# Substitutions in a minibinder against CtsR

The target is the transcriptional regulator CtsR from Bacillota.

Target sequence: MKLSNIIEDFINEMLKESVGGEIELQRNALADKFSCVPSQINYVISTRFSPEKGYLVESRRGGGGYIRITRVASGDRSMRLMHVINSIGVQIAYGDACAIIKNCYDYDLIDQDMAKIMVSAITDKALPVKQPARDKIRACILKNMLVAVA

Starting binder sequence: SAPETTRSYLRILVRLFQEQMALRRRFRELVARGASEEERRRFEALNRSYDRQFAAVLASFEQFLREEAQ

This is the structural model for those sequences.
Amino acid sequence: MKLSNIIEDFINEMLKESVGGEIELQRNALADKFSCVPSQINYVISTRFSPEKGYLVESRRGGGGYIRITRVASGDRSMRLMHVINSIGVQIAYGDACAIIKNCYDYDLIDQDMAKIMVSAITDKALPVKQPARDKIRACILKNMLVAVA
Amino acid sequence: SAPETTRSYLRILVRLFQEQMALRRRFRELVARGASEEERRRFEALNRSYDRQFAAVLASFEQFLREEAQ
Repeated sequence: MKLSNIIEDFINEMLKESVGGEIELQRNALADKFSCVPSQINYVISTRFSPEKGYLVESRRGGGGYIRITRVASGDRSMRLMHVINSIGVQIAYGDACAIIKNCYDYDLIDQDMAKIMVSAITDKALPVKQPARDKIRACILKNMLVAVA
Repeated sequence: SAPETTRSYLRILVRLFQEQMALRRRFRELVARGASEEERRRFEALNRSYDRQFAAVLASFEQFLREEAQ
């Protein structure tokens, strides 16, 4: 029996009991409960709940010391899509958006029908708004579509 | 069975932890509005009770896991 395994199992049980697969916890509260230092909690989270294992972890230093853990769909496809989504900035031109969509299709992250629908949704014709708002809205829509299919 | 017992311990530990965190959150809100001496004493007693319960259940769970590893 290892304390790290007990802490991992505890967090997994919290995630199983959550409605949306998302939990919030204070690092120090958890450390107090398991009579360990906060760095051991950090170790467990960084090694057992990493993005490579299908988790998103958001943490804050200072203030509250809160950690938010979200279980996302596991697997290489979901992780690759998340990397693509994170690469999209606050604005994107139509040509660059099409290149991203084509890359997702070429790597089998989305199928042909998804790619066609996505391109159609973010054309200039679909976005009858002047710049710079058009490129900002395009980026937001593309990210949302990729999240929805991840 | 051992897997069922493990899951039962984990469920109890999680429940105690979440209830205690909810208690602490409600008390922080109460303090912001001016908690009475009686309210502070009630919080302290309940908070200590959660600490004791969690520690007792965790100790039992650790003992169970040691025995299963034999």

All structures and changes in binding described here are computed predictions, not laboratory measurements.

## 1. Glu29 to Arg

Glu29, in the binder's first helix, makes no steady contact with the target. What does reversing its charge do?

Prediction: The substitution is tolerated, with no clear change. Arg29 finds no steady partner either, which probably explains the indifference, although binder Met21 loses contact with target Ala29. The starting design remains the parent sequence, the best so far and the basis for the next variant.

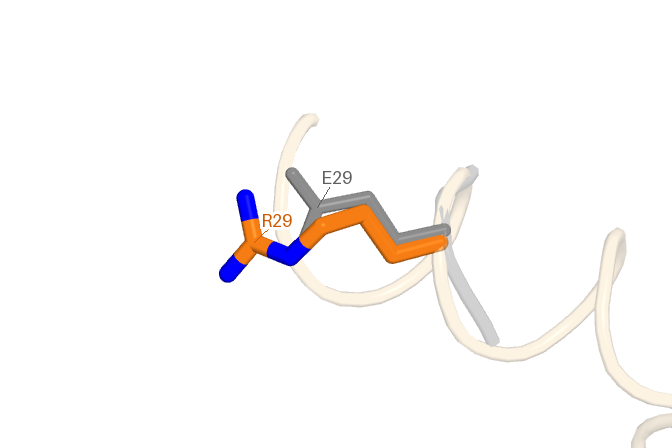
Glu29 to Arg, with no target residue near enough to draw; close-ups show the old side chain in gray, the new in orange and target residues in blue. In every panel, a dashed line is a polar contact in that particular model; the text follows the consensus of the predictions, so the two can differ.

## 2. Phe54 to Asp

In the binder's second helix, Phe54 rests against target Phe10, Lys33 and Phe34. How does a small acid compare?

Prediction: This variant is about level with the parent sequence and is not kept. Asp54 gives up the aromatic contacts but forms a salt bridge with Lys33. That lysine leaves binder Gln20 and Asp51 and hydrogen-bonds to the backbone of binder Leu13. The gains and losses appear to cancel.

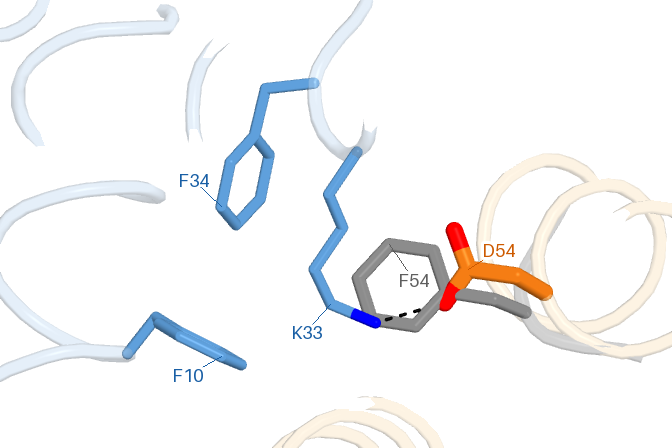
Phe54 to Asp, with target Phe10, Lys33 and Phe34.

## 3. Arg7 to Asn

Binder Arg7, in the first helix, forms a salt bridge with target Glu13 and lies near the positive target Lys16. What happens with a shorter, neutral side chain?

Prediction: Asn is tolerated, bringing no clear change, and is not adopted. It has no steady target contact. Relief from repulsion by Lys16 may offset the lost salt bridge, and binder Arg11 still pairs with Glu13.

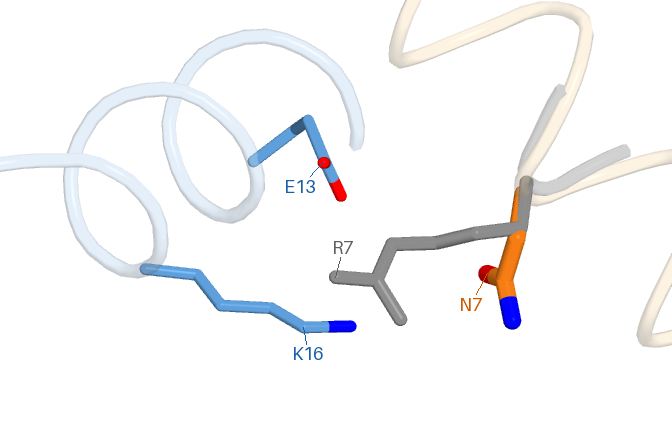
Arg7 to Asn, with target Glu13 and Lys16.

## 4. Val14 to Trp

Val14, in the binder's first helix, nestles against target Phe10, Glu13 and Met14. What is the effect of a large aromatic ring here?

Prediction: The ring is damaging, so Val14 stays. Trp14 touches target Met14 and Glu17 but not Phe10 or Glu13, and binder Arg7 loses its salt bridge to Glu13. Binder Leu10 does reach Phe10, but tryptophan seems too bulky for the space valine fills.

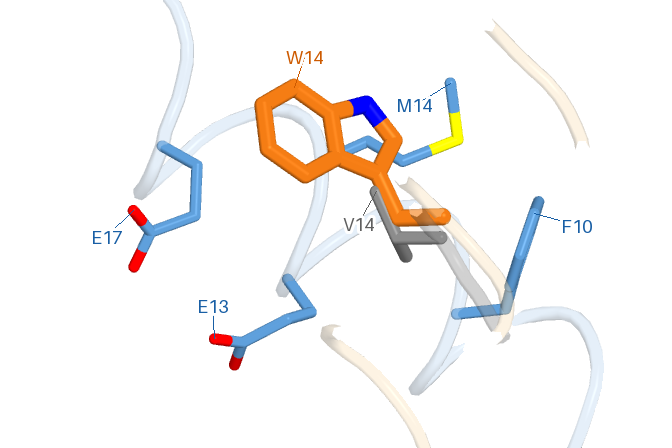
Val14 to Trp, with target Phe10, Glu13, Met14 and Glu17.

## 5. Arg11 to Glu and Leu65 to Pro

Binder Arg11 forms a salt bridge with target Glu13, while Leu65, late in the second helix, touches target Met1 and Ile6. How do the two substitutions fare together?

Prediction: The pair is predicted to be severely damaging and is discarded. No reliable bound structure emerges. Glu11 could repel Glu13, and proline could distort the helix, but their effects cannot be separated.

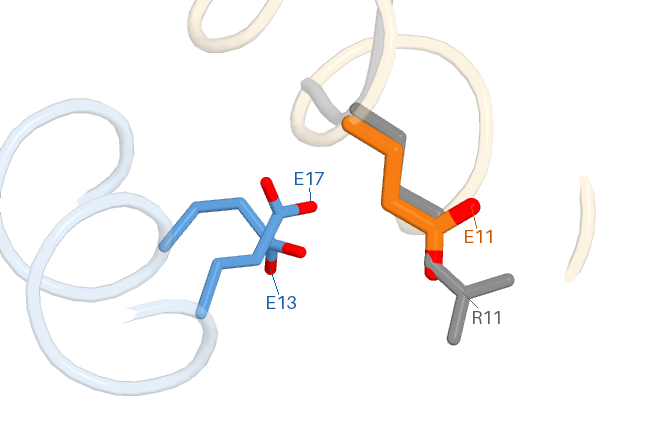
Arg11 to Glu, laid onto the parent's pose, with target Glu13 and Glu17.

## 6. Leu10 to Trp

Binder Leu10 lies against Asp9 and Glu13 on a target helix. What follows from enlarging it to tryptophan?

Prediction: The variant does far worse than the parent sequence, so Leu10 is retained. Trp10 keeps those contacts and adds target Ile6 and Phe10, but binder Phe54 and Leu58 both lose target Phe34. The ring may shift the binder, gaining local contact at the expense of the second helix's fit.

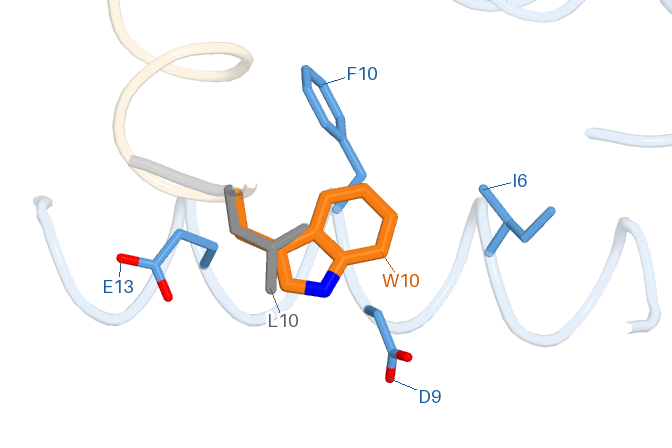
Leu10 to Trp, with target Ile6, Asp9, Phe10 and Glu13.

## 7. Phe17 to Tyr and Ser60 to Ala

Phe17, in the binder's first helix, sits among target Phe10, Met14, Ala29, Leu30 and Lys33. Ser60, in the second, has no steady target contact. What comes of adding a hydroxyl to one and removing it from the other?

Prediction: The combination is advantageous and becomes the parent sequence. Tyr17 keeps Phe10, Met14 and Leu30 and hydrogen-bonds to the backbone of target Gln26. Ala60 makes no steady contact, but neighboring Phe61 now meets target Ile6. The hydrogen bond may help, as may alanine's preference for helices; neither substitution is tested alone.

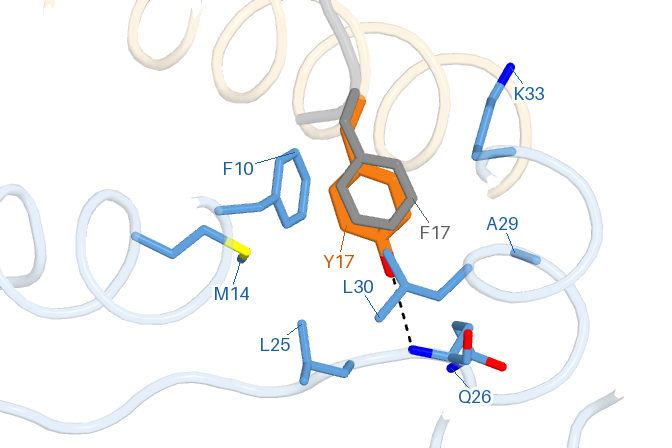
Phe17 to Tyr, with target Phe10, Met14, Leu25, Gln26, Ala29, Leu30 and Lys33.

## 8. Gln20 to Tyr

From the binder's first helix, Gln20 hydrogen-bonds to target Lys33. How does tyrosine serve in its place?

Prediction: Tyrosine is predicted to be damaging and is not carried forward. It leans on Lys33 without the hydrogen bond. Nearby, binder Met21 moves from target Ala29 to Gln26, binder Arg24 hydrogen-bonds to Gln26, and Tyr17 touches Ala29. These new contacts apparently do not compensate for putting a bulky ring beside the lysine.

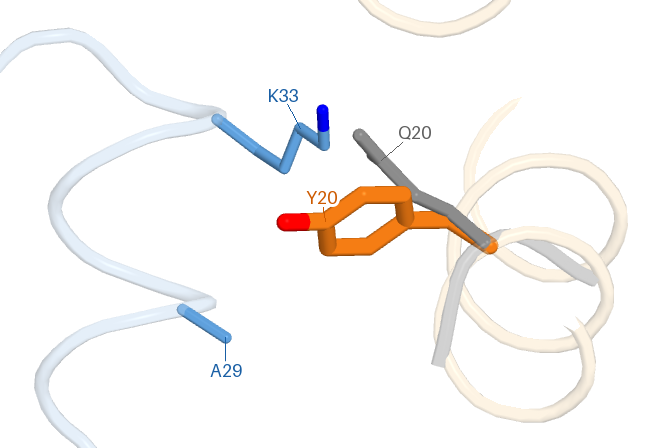
Gln20 to Tyr, with target Ala29 and Lys33.

## 9. Arg11 to Thr

Arg11, in the binder's first helix, lies along target Glu13 and pairs with its charge. What changes with a short, uncharged polar residue?

Prediction: This is a damaging substitution, and the parent sequence stands. Thr11 hydrogen-bonds to Glu13, but the salt bridge and packing are gone. Arginine's reach and charge probably matter more here than at position 7.

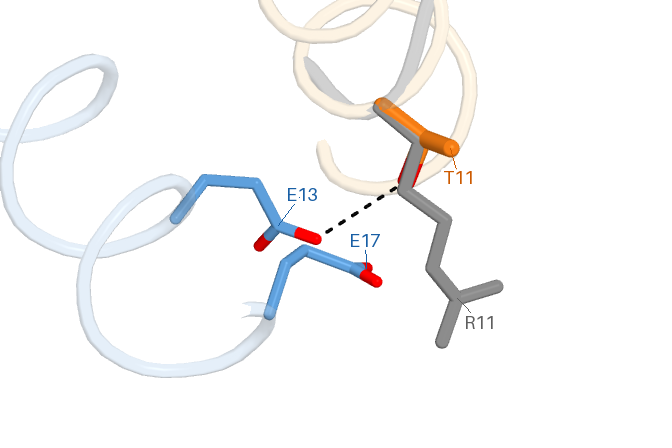
Arg11 to Thr, with target Glu13 and Glu17.

## 10. Asp51 to Lys

Asp51, in the binder's second helix, forms a salt bridge with target Lys33. What does the opposite charge do?

Prediction: The reversal is severely damaging and is rejected. The binder cannot be placed with confidence. Since variant 2 loses this salt bridge without clear harm, the likelier cause is the added positive charge close to Lys33.

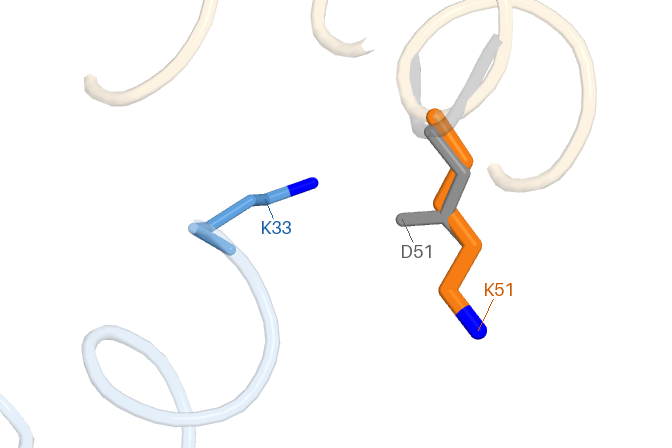
Asp51 to Lys, laid onto the parent's pose, with target Lys33.

## 11. Phe54 to Asn

Binder Phe54 still contacts target Phe10, Lys33 and Phe34. How does a small, neutral amide compare?

Prediction: Asn54 is advantageous, and this variant becomes the parent sequence. It sits against Lys33 and hydrogen-bonds to both its side chain and its backbone. As in variant 2, the lysine leaves binder Gln20 and Asp51 for the backbone of Leu13; binder Tyr17 also gains target Leu25. Unlike aspartate, asparagine can donate a hydrogen bond as well as accept one, which may explain the benefit, though the two are tested in different parent sequences.

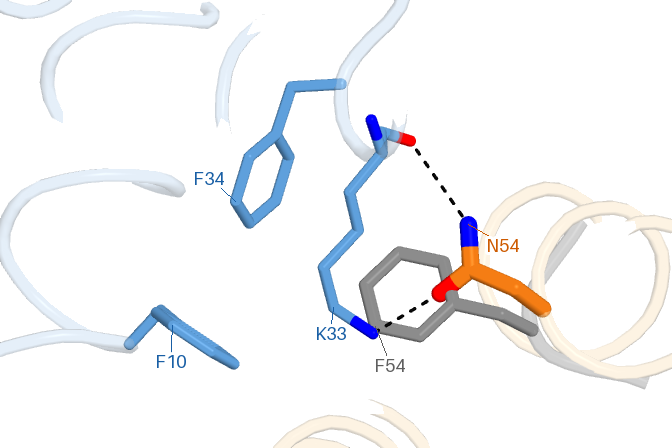
Phe54 to Asn, with target Phe10, Lys33 and Phe34.

## 12. Tyr17 to Val

Binder Tyr17 now touches target Phe10, Met14, Leu25, Leu30 and Lys33 and hydrogen-bonds to the Gln26 backbone. What happens with a smaller hydrophobic residue?

Prediction: Valine is predicted to be highly damaging, so Tyr17 remains. The complex has no dependable modelled arrangement. Valine is probably too short to fill the space the ring occupies, and it cannot supply the hydrogen bond.

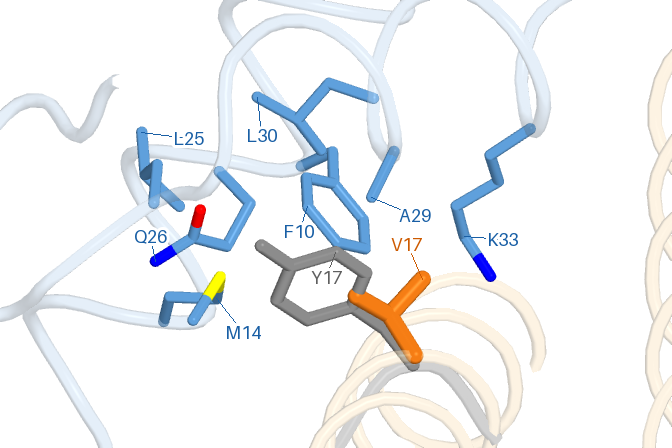
Tyr17 to Val, laid onto the parent's pose, with target Phe10, Met14, Leu25, Gln26, Ala29, Leu30 and Lys33.

## 13. Tyr17 to Glu

The same binder tyrosine has mostly nonpolar neighbors, but also touches the positive target Lys33. How does an acid fare here?

Prediction: This variant falls far below the parent sequence and is dropped. Its position on the target is uncertain. Losing the ring and burying a charge near target Phe10, Met14 and Leu30 likely outweigh any attraction to Lys33.

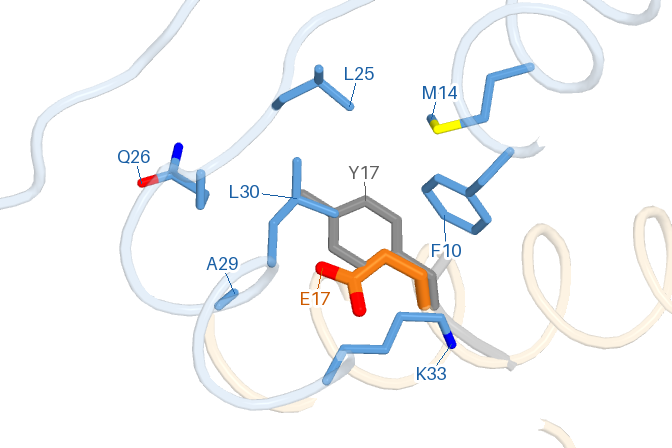
Tyr17 to Glu, laid onto the parent's pose, with target Phe10, Met14, Leu25, Gln26, Ala29, Leu30 and Lys33.

## 14. Val14 to His and Tyr17 to Thr

Binder Val14 and Tyr17 lie a helical turn apart, and both touch target Phe10 and Met14. What results from putting histidine and threonine in their places?

Prediction: Together they are severely damaging, and neither is kept. No trustworthy bound structure is obtained. Both bring polar groups to a largely hydrophobic patch, and threonine lacks the ring's reach, but either or both could be responsible.

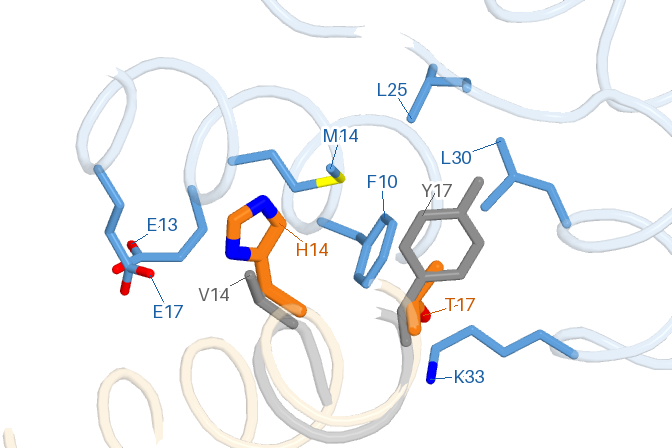
Val14 to His and Tyr17 to Thr, laid onto the parent's pose, with target Phe10, Glu13, Met14, Glu17, Leu25, Leu30 and Lys33.

## 15. Glu62 to Lys

Glu62, in the binder's second helix, only grazes target Ile6. What is the effect of lysine?

Prediction: Lysine proves advantageous in the model and joins the parent sequence. Lys62 settles against Ile6, plausibly because its longer hydrocarbon stem suits that nonpolar side chain. No salt bridge to the target appears, so the contacts do not show whether the charge helps.

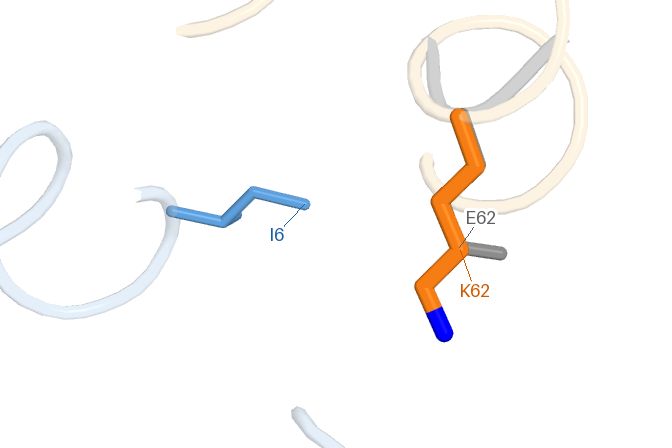
Glu62 to Lys, with target Ile6.

## 16. Asn54 to Gln

Binder Asn54 fits against target Lys33, hydrogen-bonding to its side chain and backbone. What does lengthening it by one carbon do?

Prediction: The longer amide is damaging, and Asn54 stays. Gln54 still hydrogen-bonds to the lysine's side chain but loses the backbone bond and the packing, while binder Tyr17 loses target Leu25. The amide's exact placement seems to matter.

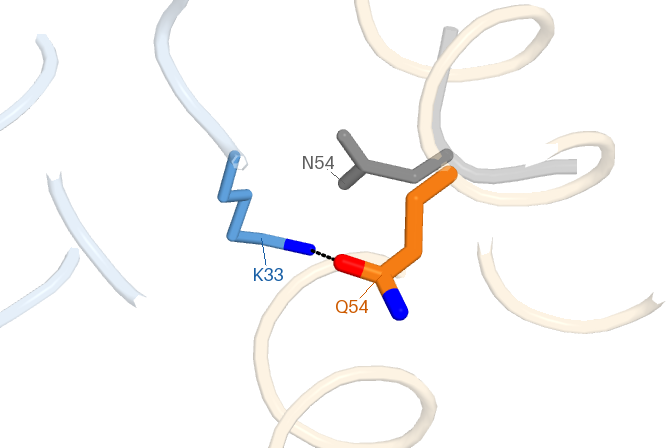
Asn54 to Gln, with target Lys33.

## 17. Val14 to Glu

Binder Val14 contacts target Phe10, Glu13 and Met14. How does a negative side chain compare?

Prediction: Glutamate is predicted to be severely damaging, leaving the parent sequence unchanged. The binder has no well-defined placement. The acid would probably be partly buried against Phe10 and Met14 and repelled by Glu13.

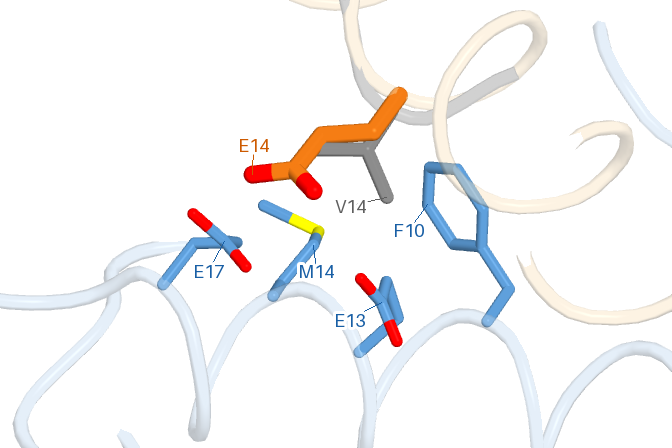
Val14 to Glu, with target Phe10, Glu13, Met14 and Glu17.

## The resulting design

The best design is variant 15, which carries Phe17 to Tyr, Phe54 to Asn, Ser60 to Ala and Glu62 to Lys. It is predicted to be far better than the starting binder, with a confidently modelled interface.

Final binder sequence: SAPETTRSYLRILVRLYQEQMALRRRFRELVARGASEEERRRFEALNRSYDRQNAAVLAAFKQFLREEAQ

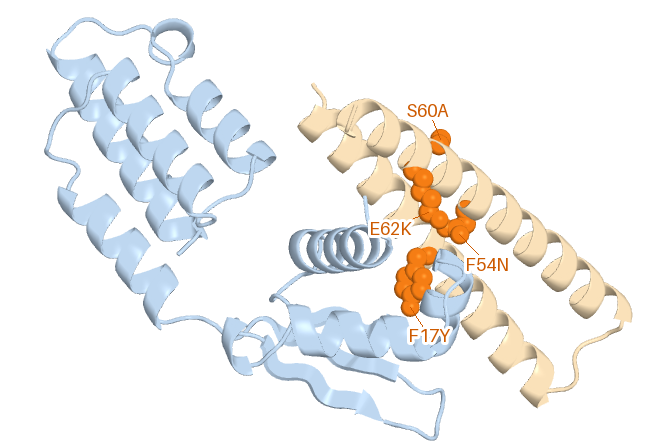
The whole final complex, with the target in pale blue, the binder in pale orange and the side chains that differ from the start as orange spheres.

## What CtsR wants from a binder

The predictions favor a first helix that fits closely over the hydrophobic patch of target Phe10, Met14, Leu25 and Leu30. Binder position 17 suits an aromatic ring, with tyrosine also reaching the Gln26 backbone. Position 14 suits a compact nonpolar residue such as valine, and position 10 prefers leucine to tryptophan.

Around that patch, the models favor arginine at binder position 11 to pair with target Glu13, and asparagine at 54 to hold target Lys33 together with the Leu13 backbone. Further along the second helix, binder Leu58 covers target Phe34, while Phe61, Lys62 and Leu65 supply nonpolar surface to target Ile6. Binder positions 7 and 29 each tolerate the one substitution tried.

The predictions argue against bulky rings at binder positions 10, 14 and 20, acids at 14 and 17, a small residue at 17, threonine at 11, lysine at 51 and the longer glutamine at 54.